Student: The target is the ribosomal protein S18 acetylase RimI-like enzyme from Allobranchiibius: MIRERRQQDLDLLCEIAAALDVAPSSMSGTDPRAWLERDAVELAWVYDMAPVHVAPTTNVVGHVQLYRPTEASSIPALAVCTGRPAGALLAIGRFLIKPQAHDYGIARHLLKQSRSYIQRQGKTAVLDLNANSYLTAEFCEKYGFVDLPCEDPAVAPMIYVG

The starting nanobody, numbered sequentially along its chain, is: QVQLVESGGGLVQPGGSLRLSCAASGFILSDYTNSWVRQAPGEGFEWVSSITSAGKTVDGDSAKGRFTTSRDDAKNTLYLQMSNLQPEDTGVYYCATRLRSGGGRYFTSWGQGTQVTVSS

Computed backbone of the complex, before any changes:
């Protein structure tokens, strides 16, 4: 079940981030908690597999963050590469899946939730493939994203077009 | 060795048409998304349009209704058909393709560009 991230989720999310084989480029050299709390977050969701009748227990296995492109180092590059005002965009990032939960269903649900929310805000969804180690170009293309060329070699932008 | 080569640029009058080509070698264009990007004198890069591996085209704001992107898989060539050209369309037009390194990171391969000048 997808729900908003809570402060108590951060310890588990740091464990998930530390367990990744290849760190996202946006996390390089940064403490995972500082990375998760960096930038102006519009919204953050987790995928919680805890049974609905077993409260207050949690089983967080996935994470995504939506943020405004004007406030992070990779975000200005996304605005330039799209050729659109930064205010018209919301970026999808900090995309994390627990290593033992290698289920594309979790990633699919988080990506669909993110693009639907962003569309309801009247904005365009963007992401950086190099900042999101779980996501591949082929996966995101299946769900309506298209590669954009970018002069910055650290950034591999995609834009949602439906 | 990966290579992209643009051609078909030139001088055209306002309201005119031009067809740009981008020949690719060293890889198969249809395995990736391919894009057209332009740069006017003294300006930054502007995304014009893209075509996905599945053949779906996506236009940037400046291209809508005037420019058509297509790909000929047999010739491994990307095209941009431009119509109703105006002086503000003047610039260098590049083709670009998102590729992946052996380390799993994505990068963009660019052509050298072809000049389009719209002037009376």
């Amino acid at each position: 079940m997808i729900r908003e991230r809570r402060q108590q989720d951060l310890d588990l999310l740091c464990e998930i981030a530390a367990a990744l084989d290849v760190a996202p480029s946006s996390m390089s050299g940064t403490d995972p908690r500082a990375w998760l709390e960096r930038d102006a977050v519009e919204l953050a969701w987790v995928y919680d597999m805890a049974p609905v009748h077993v409260a207050p227990t949690t089983n967080v296995v996935g994470h995504v963050q939506l943020y405004r492109p004007t406030e992070a180092s990779s975000i200005p590059a996304l605005a330039v590469c799209t050729g659109r005002p930064a205010g018209a965009l919301l970026a999808i990032g900090r995309f994390l899946i627990k290593p033992q939960a290698h289920d594309y269903g979790i990633a699919r649900h988080l990506l669909k939730q993110s693009r639907s929310y962003i569309q309801r805000q009247g904005k365009t969804a963007v992401l950086d493939l190099n900042a999101n180690s779980y996501l591949t170009a082929e996966f995101c293309e299946k769900y309506g994203f298209v590669d954009l060329p970018c002069e910055d070699p650290a950034v591999a932008p995609m834009i949602y077009v439906g | 060795q990966v290579q992209l080569v643009e051609s078909g640029g030139g001088l055209v009058q306002p309201g005119g048409s031009l067809r740009l080509s981008c020949a690719a070698s060293g890889f198969i264009l249809s395995d990736y998304t391919n894009s057209w990007v332009r740069q006017a004198p003294g300006e930054g890069f502007e995304w014009v349009s893209s075509i996905t591996s599945a053949g779906k085209t996506v236009d940037g704001d400046s291209a809508k209704g005037r420019f058509t992107t297509s790909r000929d898989d047999a010739k491994n060539t990307l095209y941009l058909q431009m119509s109703n050209l105006q002086p503000e369309d003047t610039g260098v037009y590049y083709c670009a393709t998102r590729l992946r390194s052996g380390g799993g990171r994505y990068f963009t391969s660019w052509g050298q560009g072809t000049q389009v000048t719209v002037s009376s």

Tutor: All structures and outcomes here are computed rather than measured, with each effect drawn from comparing predicted interfaces.

Student: The binder's CDR3 residue R98 forms a salt bridge with target D147, touches A156 and hydrogen-bonds to the L148 and P157 backbones. Suppose R98K were present. Would predicted binding be poorer?

Tutor: No, about as good as before. Lysine keeps these contacts, apparently standing in well enough here. The parent sequence stays.

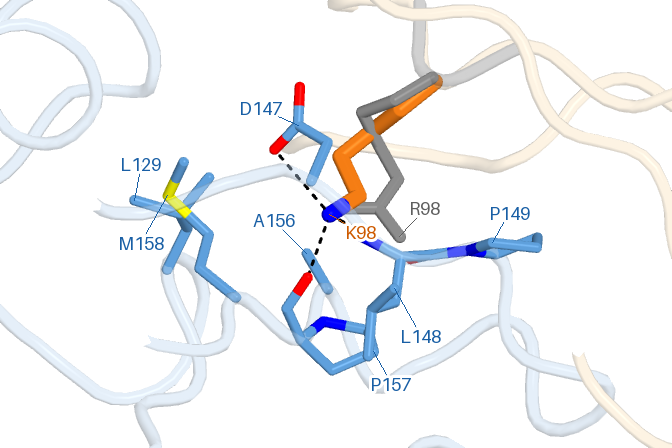
R98K near target D147 and P157, with the old side chain gray, the new one orange and target residues blue. In every panel, a dashed line is a polar contact in that particular model; a bond that most other predictions lack is treated as absent in the text.

Student: In CDR3, R105 hydrogen-bonds to the target backbone at A23 and N130. I need a binder at least as good as the parent sequence. Does R105E clear that bar?

Tutor: Yes, it is predicted to match it. Glutamate only grazes target N130, so arginine's bonds seem dispensable. The change is not kept.

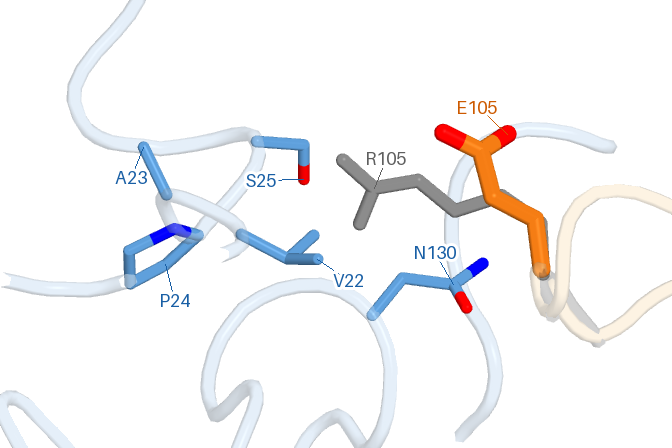
R105E near target A23 and N130.

Student: S35 in CDR1 rests against target P149. Is the S35A mutant worse at binding?

Tutor: No, the predictions are comparable. Alanine touches the same proline, suggesting the hydroxyl adds little. The parent sequence is unchanged.

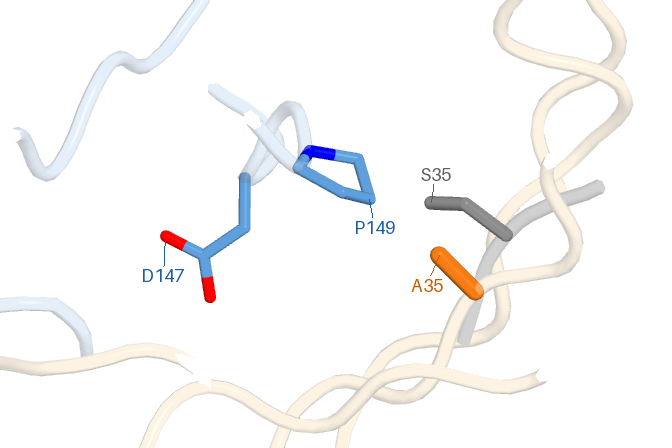
S35A near target D147 and P149.

Student: S50 in CDR2 just brushes target V146 and D147. Is S50T a poorer binder?

Tutor: No, it is predicted to be better, and is carried forward. Threonine hydrogen-bonds to the target's D147 backbone, although binder T108 leaves target P149. Its branched side chain may hold the hydroxyl in a useful orientation.

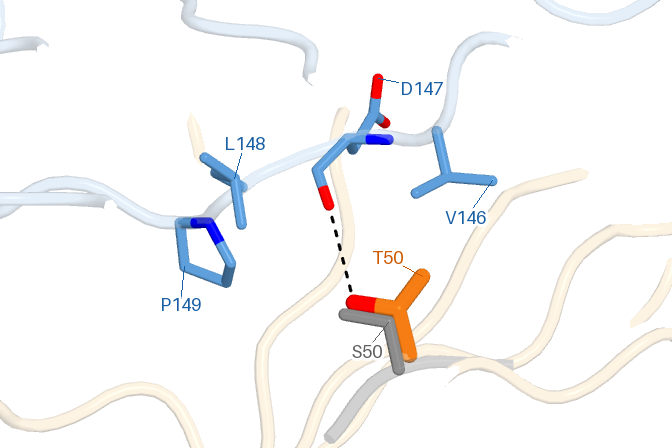
S50T near target V146 and D147.

Student: K56 in CDR2 hydrogen-bonds to the backbone of target G162. Suppose it became K56R. Would binding suffer?

Tutor: No, predicted binding improves, and K56R joins the parent sequence. Arginine makes the same bond, so the contacts alone don't explain the gain.

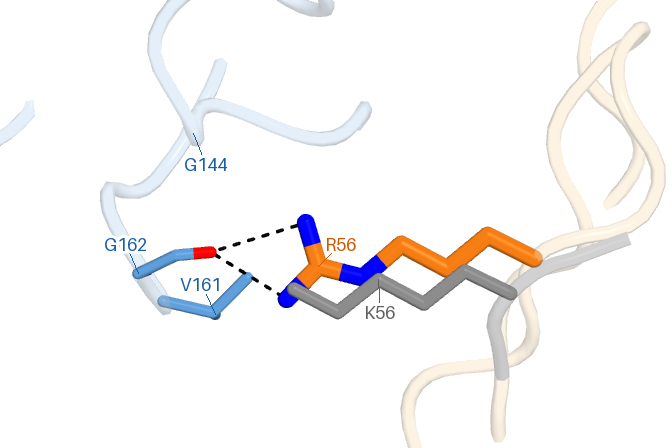
K56R near target V161 and G162.

Student: G103 in CDR3 has no stable contact with the target. Is G103D at least as good as the parent sequence?

Tutor: Yes, it matches it in the prediction, but isn't adopted. Aspartate finds no lasting partner either, and binder R105 loses its bond to target N130 at no evident cost.

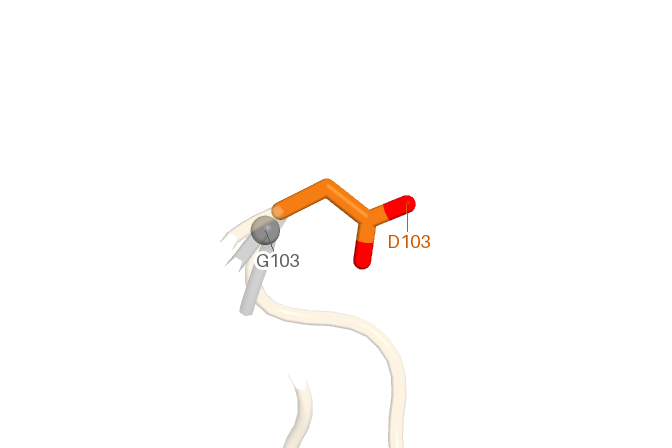
G103D, with no target residue close enough to be drawn.

Student: Binder T33 hydrogen-bonds to target E141 and touches D147. Binder S35 meets target P149, and S53 in CDR2 grazes target E141. Is T33V/S35H/S53R worse at binding?

Tutor: Yes, far worse by prediction. Valine loses the E141 bond, histidine contacts target D147 through P149, and arginine forms salt bridges with target E138 and E141. Binder T50 and R56 lose their hydrogen bonds too. The losses may outweigh the new bridges, but no single change can be blamed.

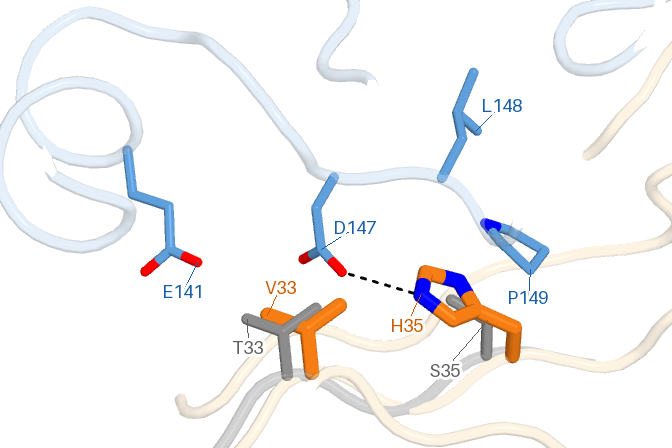
S35H and T33V near target E141, D147 and P149.

Student: Binder R98 still pairs with target D147 and touches A156. With S50T/K56R in place, is R98K a poorer binder?

Tutor: Yes, this time it is predicted to be poorer. Lysine keeps both contacts and bonds to the target's P157 backbone, while binder Y106 loses touch with target T136. The cause is unclear, but a conservative change can evidently depend on its background.

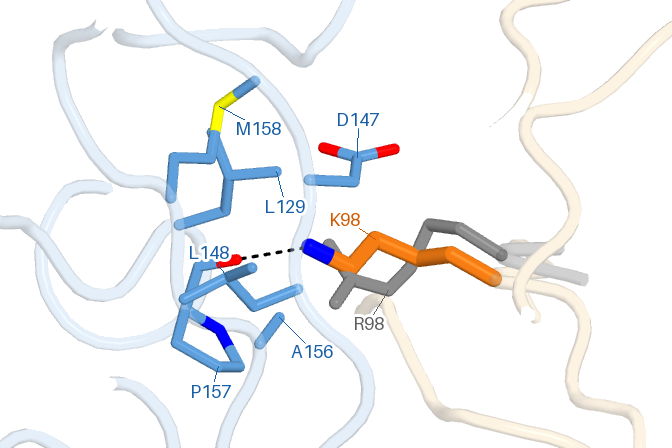
R98K near target D147, A156 and P157.

Student: Y106 in CDR3 lies against target L129, T136 and A137, hydrogen-bonding with N130 and the A137 backbone. Suppose Y106T were present. Would binding weaken?

Tutor: Yes, it is expected to. Threonine merely skims target A156, the binder shifts, and its T50, V58 and R105 lose contacts. The large ring probably helps anchor the whole arrangement.

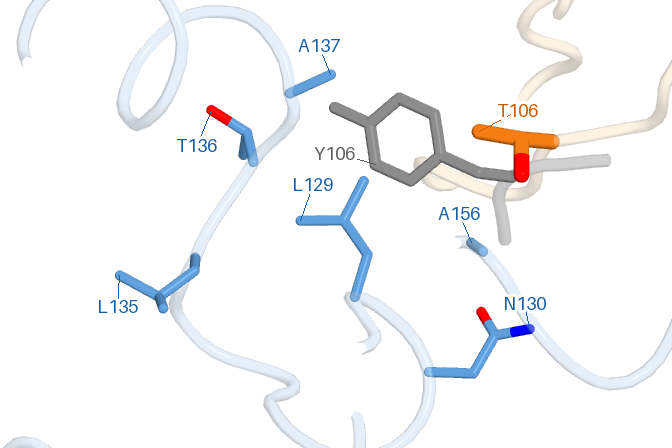
Y106T near target L129, T136 and A137.

Student: Returning to binder R98 and its salt bridge with target D147, does R98Y at least equal the parent sequence?

Tutor: No, its predicted binding falls far short. Tyrosine touches target D147 and L148 but cannot form the bridge. Positive charge likely matters here, though lysine suggests that charge alone isn't always enough.

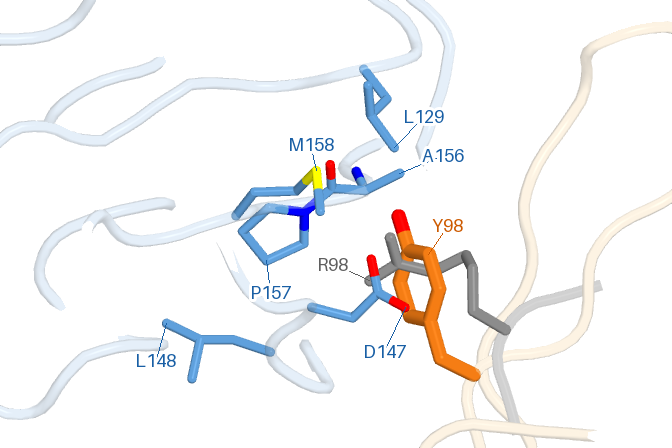
R98Y near target D147 and L148.

Student: Binder T57, in CDR2, and G103 lack stable contacts, while R105 bonds to target A23 and N130 and touches S25. Is T57V/G103D/R105Y worse at binding?

Tutor: No, it is predicted to be better, and all three changes are kept. Tyrosine lies against target V22 and N130 and retains the A23 backbone bond. Aspartate brushes V22, and valine makes no lasting contact. The ring's packing is a plausible reason, but no mutant isolates it.

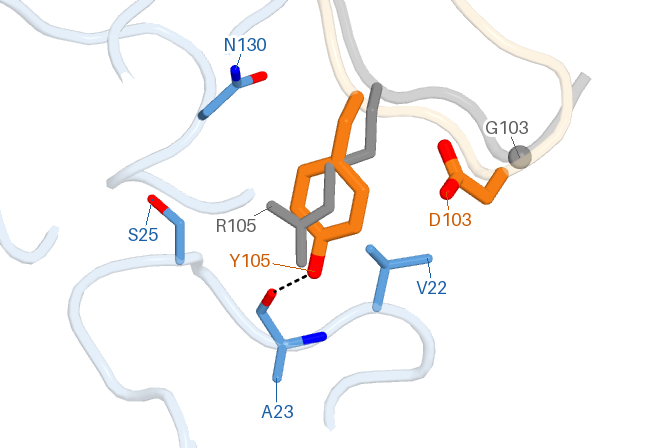
R105Y and G103D near target V22, A23 and N130.

Student: Binder Y106 now touches target A156 as well as L129, T136 and A137. Is Y106I a poorer binder?

Tutor: Yes, a far poorer one in the prediction. Isoleucine keeps only L129 and A156 and loses both hydrogen bonds, while binder Y105 lets go of target V22 and A23. A branched hydrophobic side chain apparently cannot replace the ring.

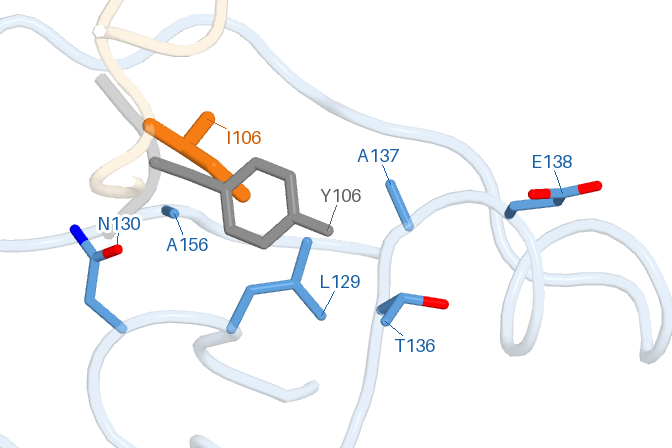
Y106I near target L129, A137 and A156.

Student: Binder S35 still sits against target P149. Suppose S35D were present. Would binding be poorer?

Tutor: Yes, predicted binding is far poorer. The binder cannot be placed reliably, so its contacts are unknown. Burying a negative charge near target P149 and the acidic D147 is probably costly.

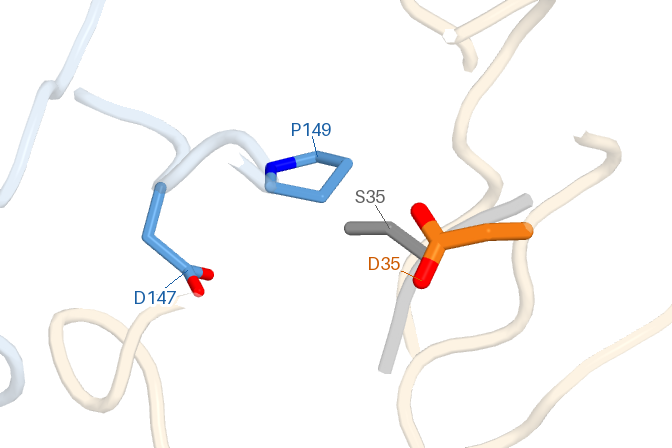
S35D near target D147 and P149.

Student: Besides its ring contacts, binder Y106 hydrogen-bonds to the target's A137 backbone. Does Y106F meet the bar set by the parent sequence?

Tutor: No, it is predicted to fall short. Phenylalanine still touches target L129 and T136, and its backbone still bonds to N130, but the A137 and A156 contacts go. The hydroxyl seems to matter as well as the ring.

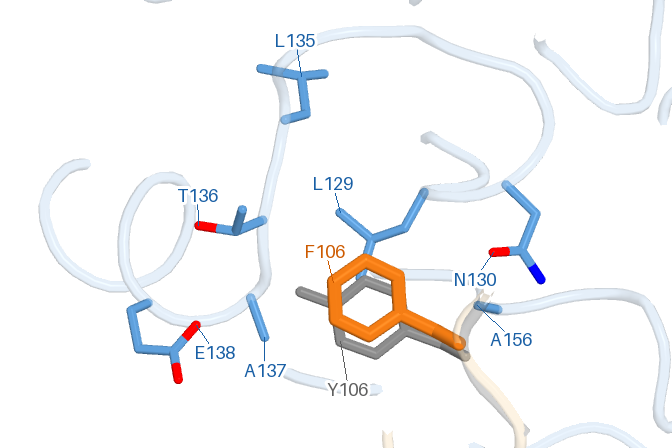
Y106F near target L129, T136 and A137.

Student: And S35L, replacing the binder serine that touches target P149? Is that mutant worse at binding?

Tutor: No, it is modelled as better, and becomes the parent sequence. Leucine spans target D147, L148 and P149. In the binder's framework, F45 gains contacts with target C150 and E151, and W47 with target C81, though W110 leaves target P149. Leucine probably fills space that serine and alanine leave open, without aspartate's charge.

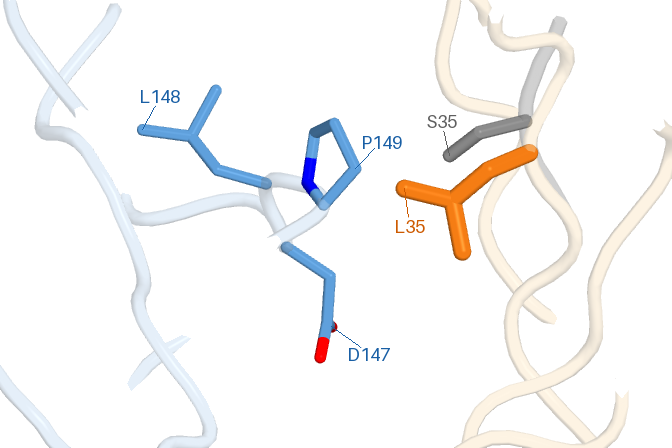
S35L near target D147, L148 and P149.

Student: F107 in CDR3 has no consistent target contact. Is F107H a poorer binder?

Tutor: No, it is predicted to be equivalent, and isn't kept. Histidine only grazes target P153, suggesting a peripheral position. Binder W47 and D61 lose their respective contacts with target C81 and R84, with no clear penalty.

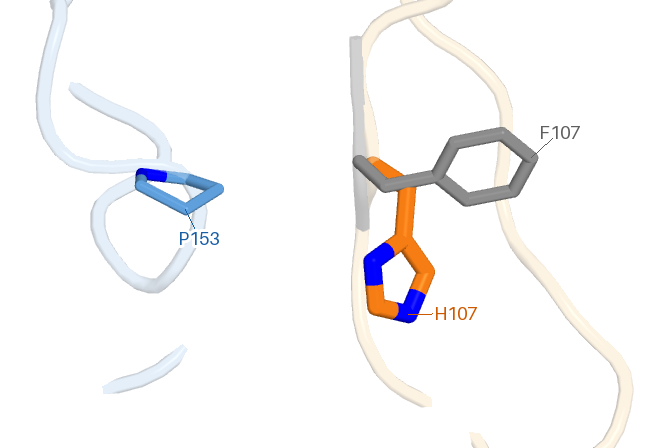
F107H near target P153.

Student: Which design is best overall?

Tutor: The one carrying S35L/S50T/K56R/T57V/G103D/R105Y, which has a confidently modelled interface and is predicted to bind far better than the start: QVQLVESGGGLVQPGGSLRLSCAASGFILSDYTNLWVRQAPGEGFEWVSTITSAGRVVDGDSAKGRFTTSRDDAKNTLYLQMSNLQPEDTGVYYCATRLRSGDGYYFTSWGQGTQVTVSS

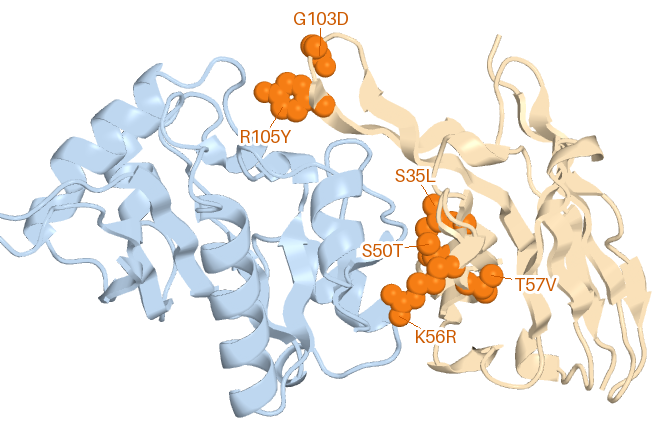
The final complex, with the target pale blue, the binder pale orange and side chains that differ from the start as orange spheres.

Student: So what does this target want from a binder?

Tutor: The predictions favor covering the target's V146 to E151 stretch. On the binder, that means arginine at 98 to pair with target D147, threonine at 50 to bond to that residue's backbone, and nonpolar leucine at 35, supported by framework V37, F45 and W47. They also favor tyrosine at 106, with both ring and hydroxyl, against target L129 and A137, and arginine at 56 by the target's end. Binder T33 supplies a hydrogen bond to target E141, and tyrosine suits 105, though neither is tested alone. Binder positions 103 and 107 appear more forgiving.

They argue against aspartate at binder position 35, replacing R98 or Y106 even with close relatives, and the T33V/S35H/S53R combination, which gains salt bridges but gives up existing hydrogen bonds.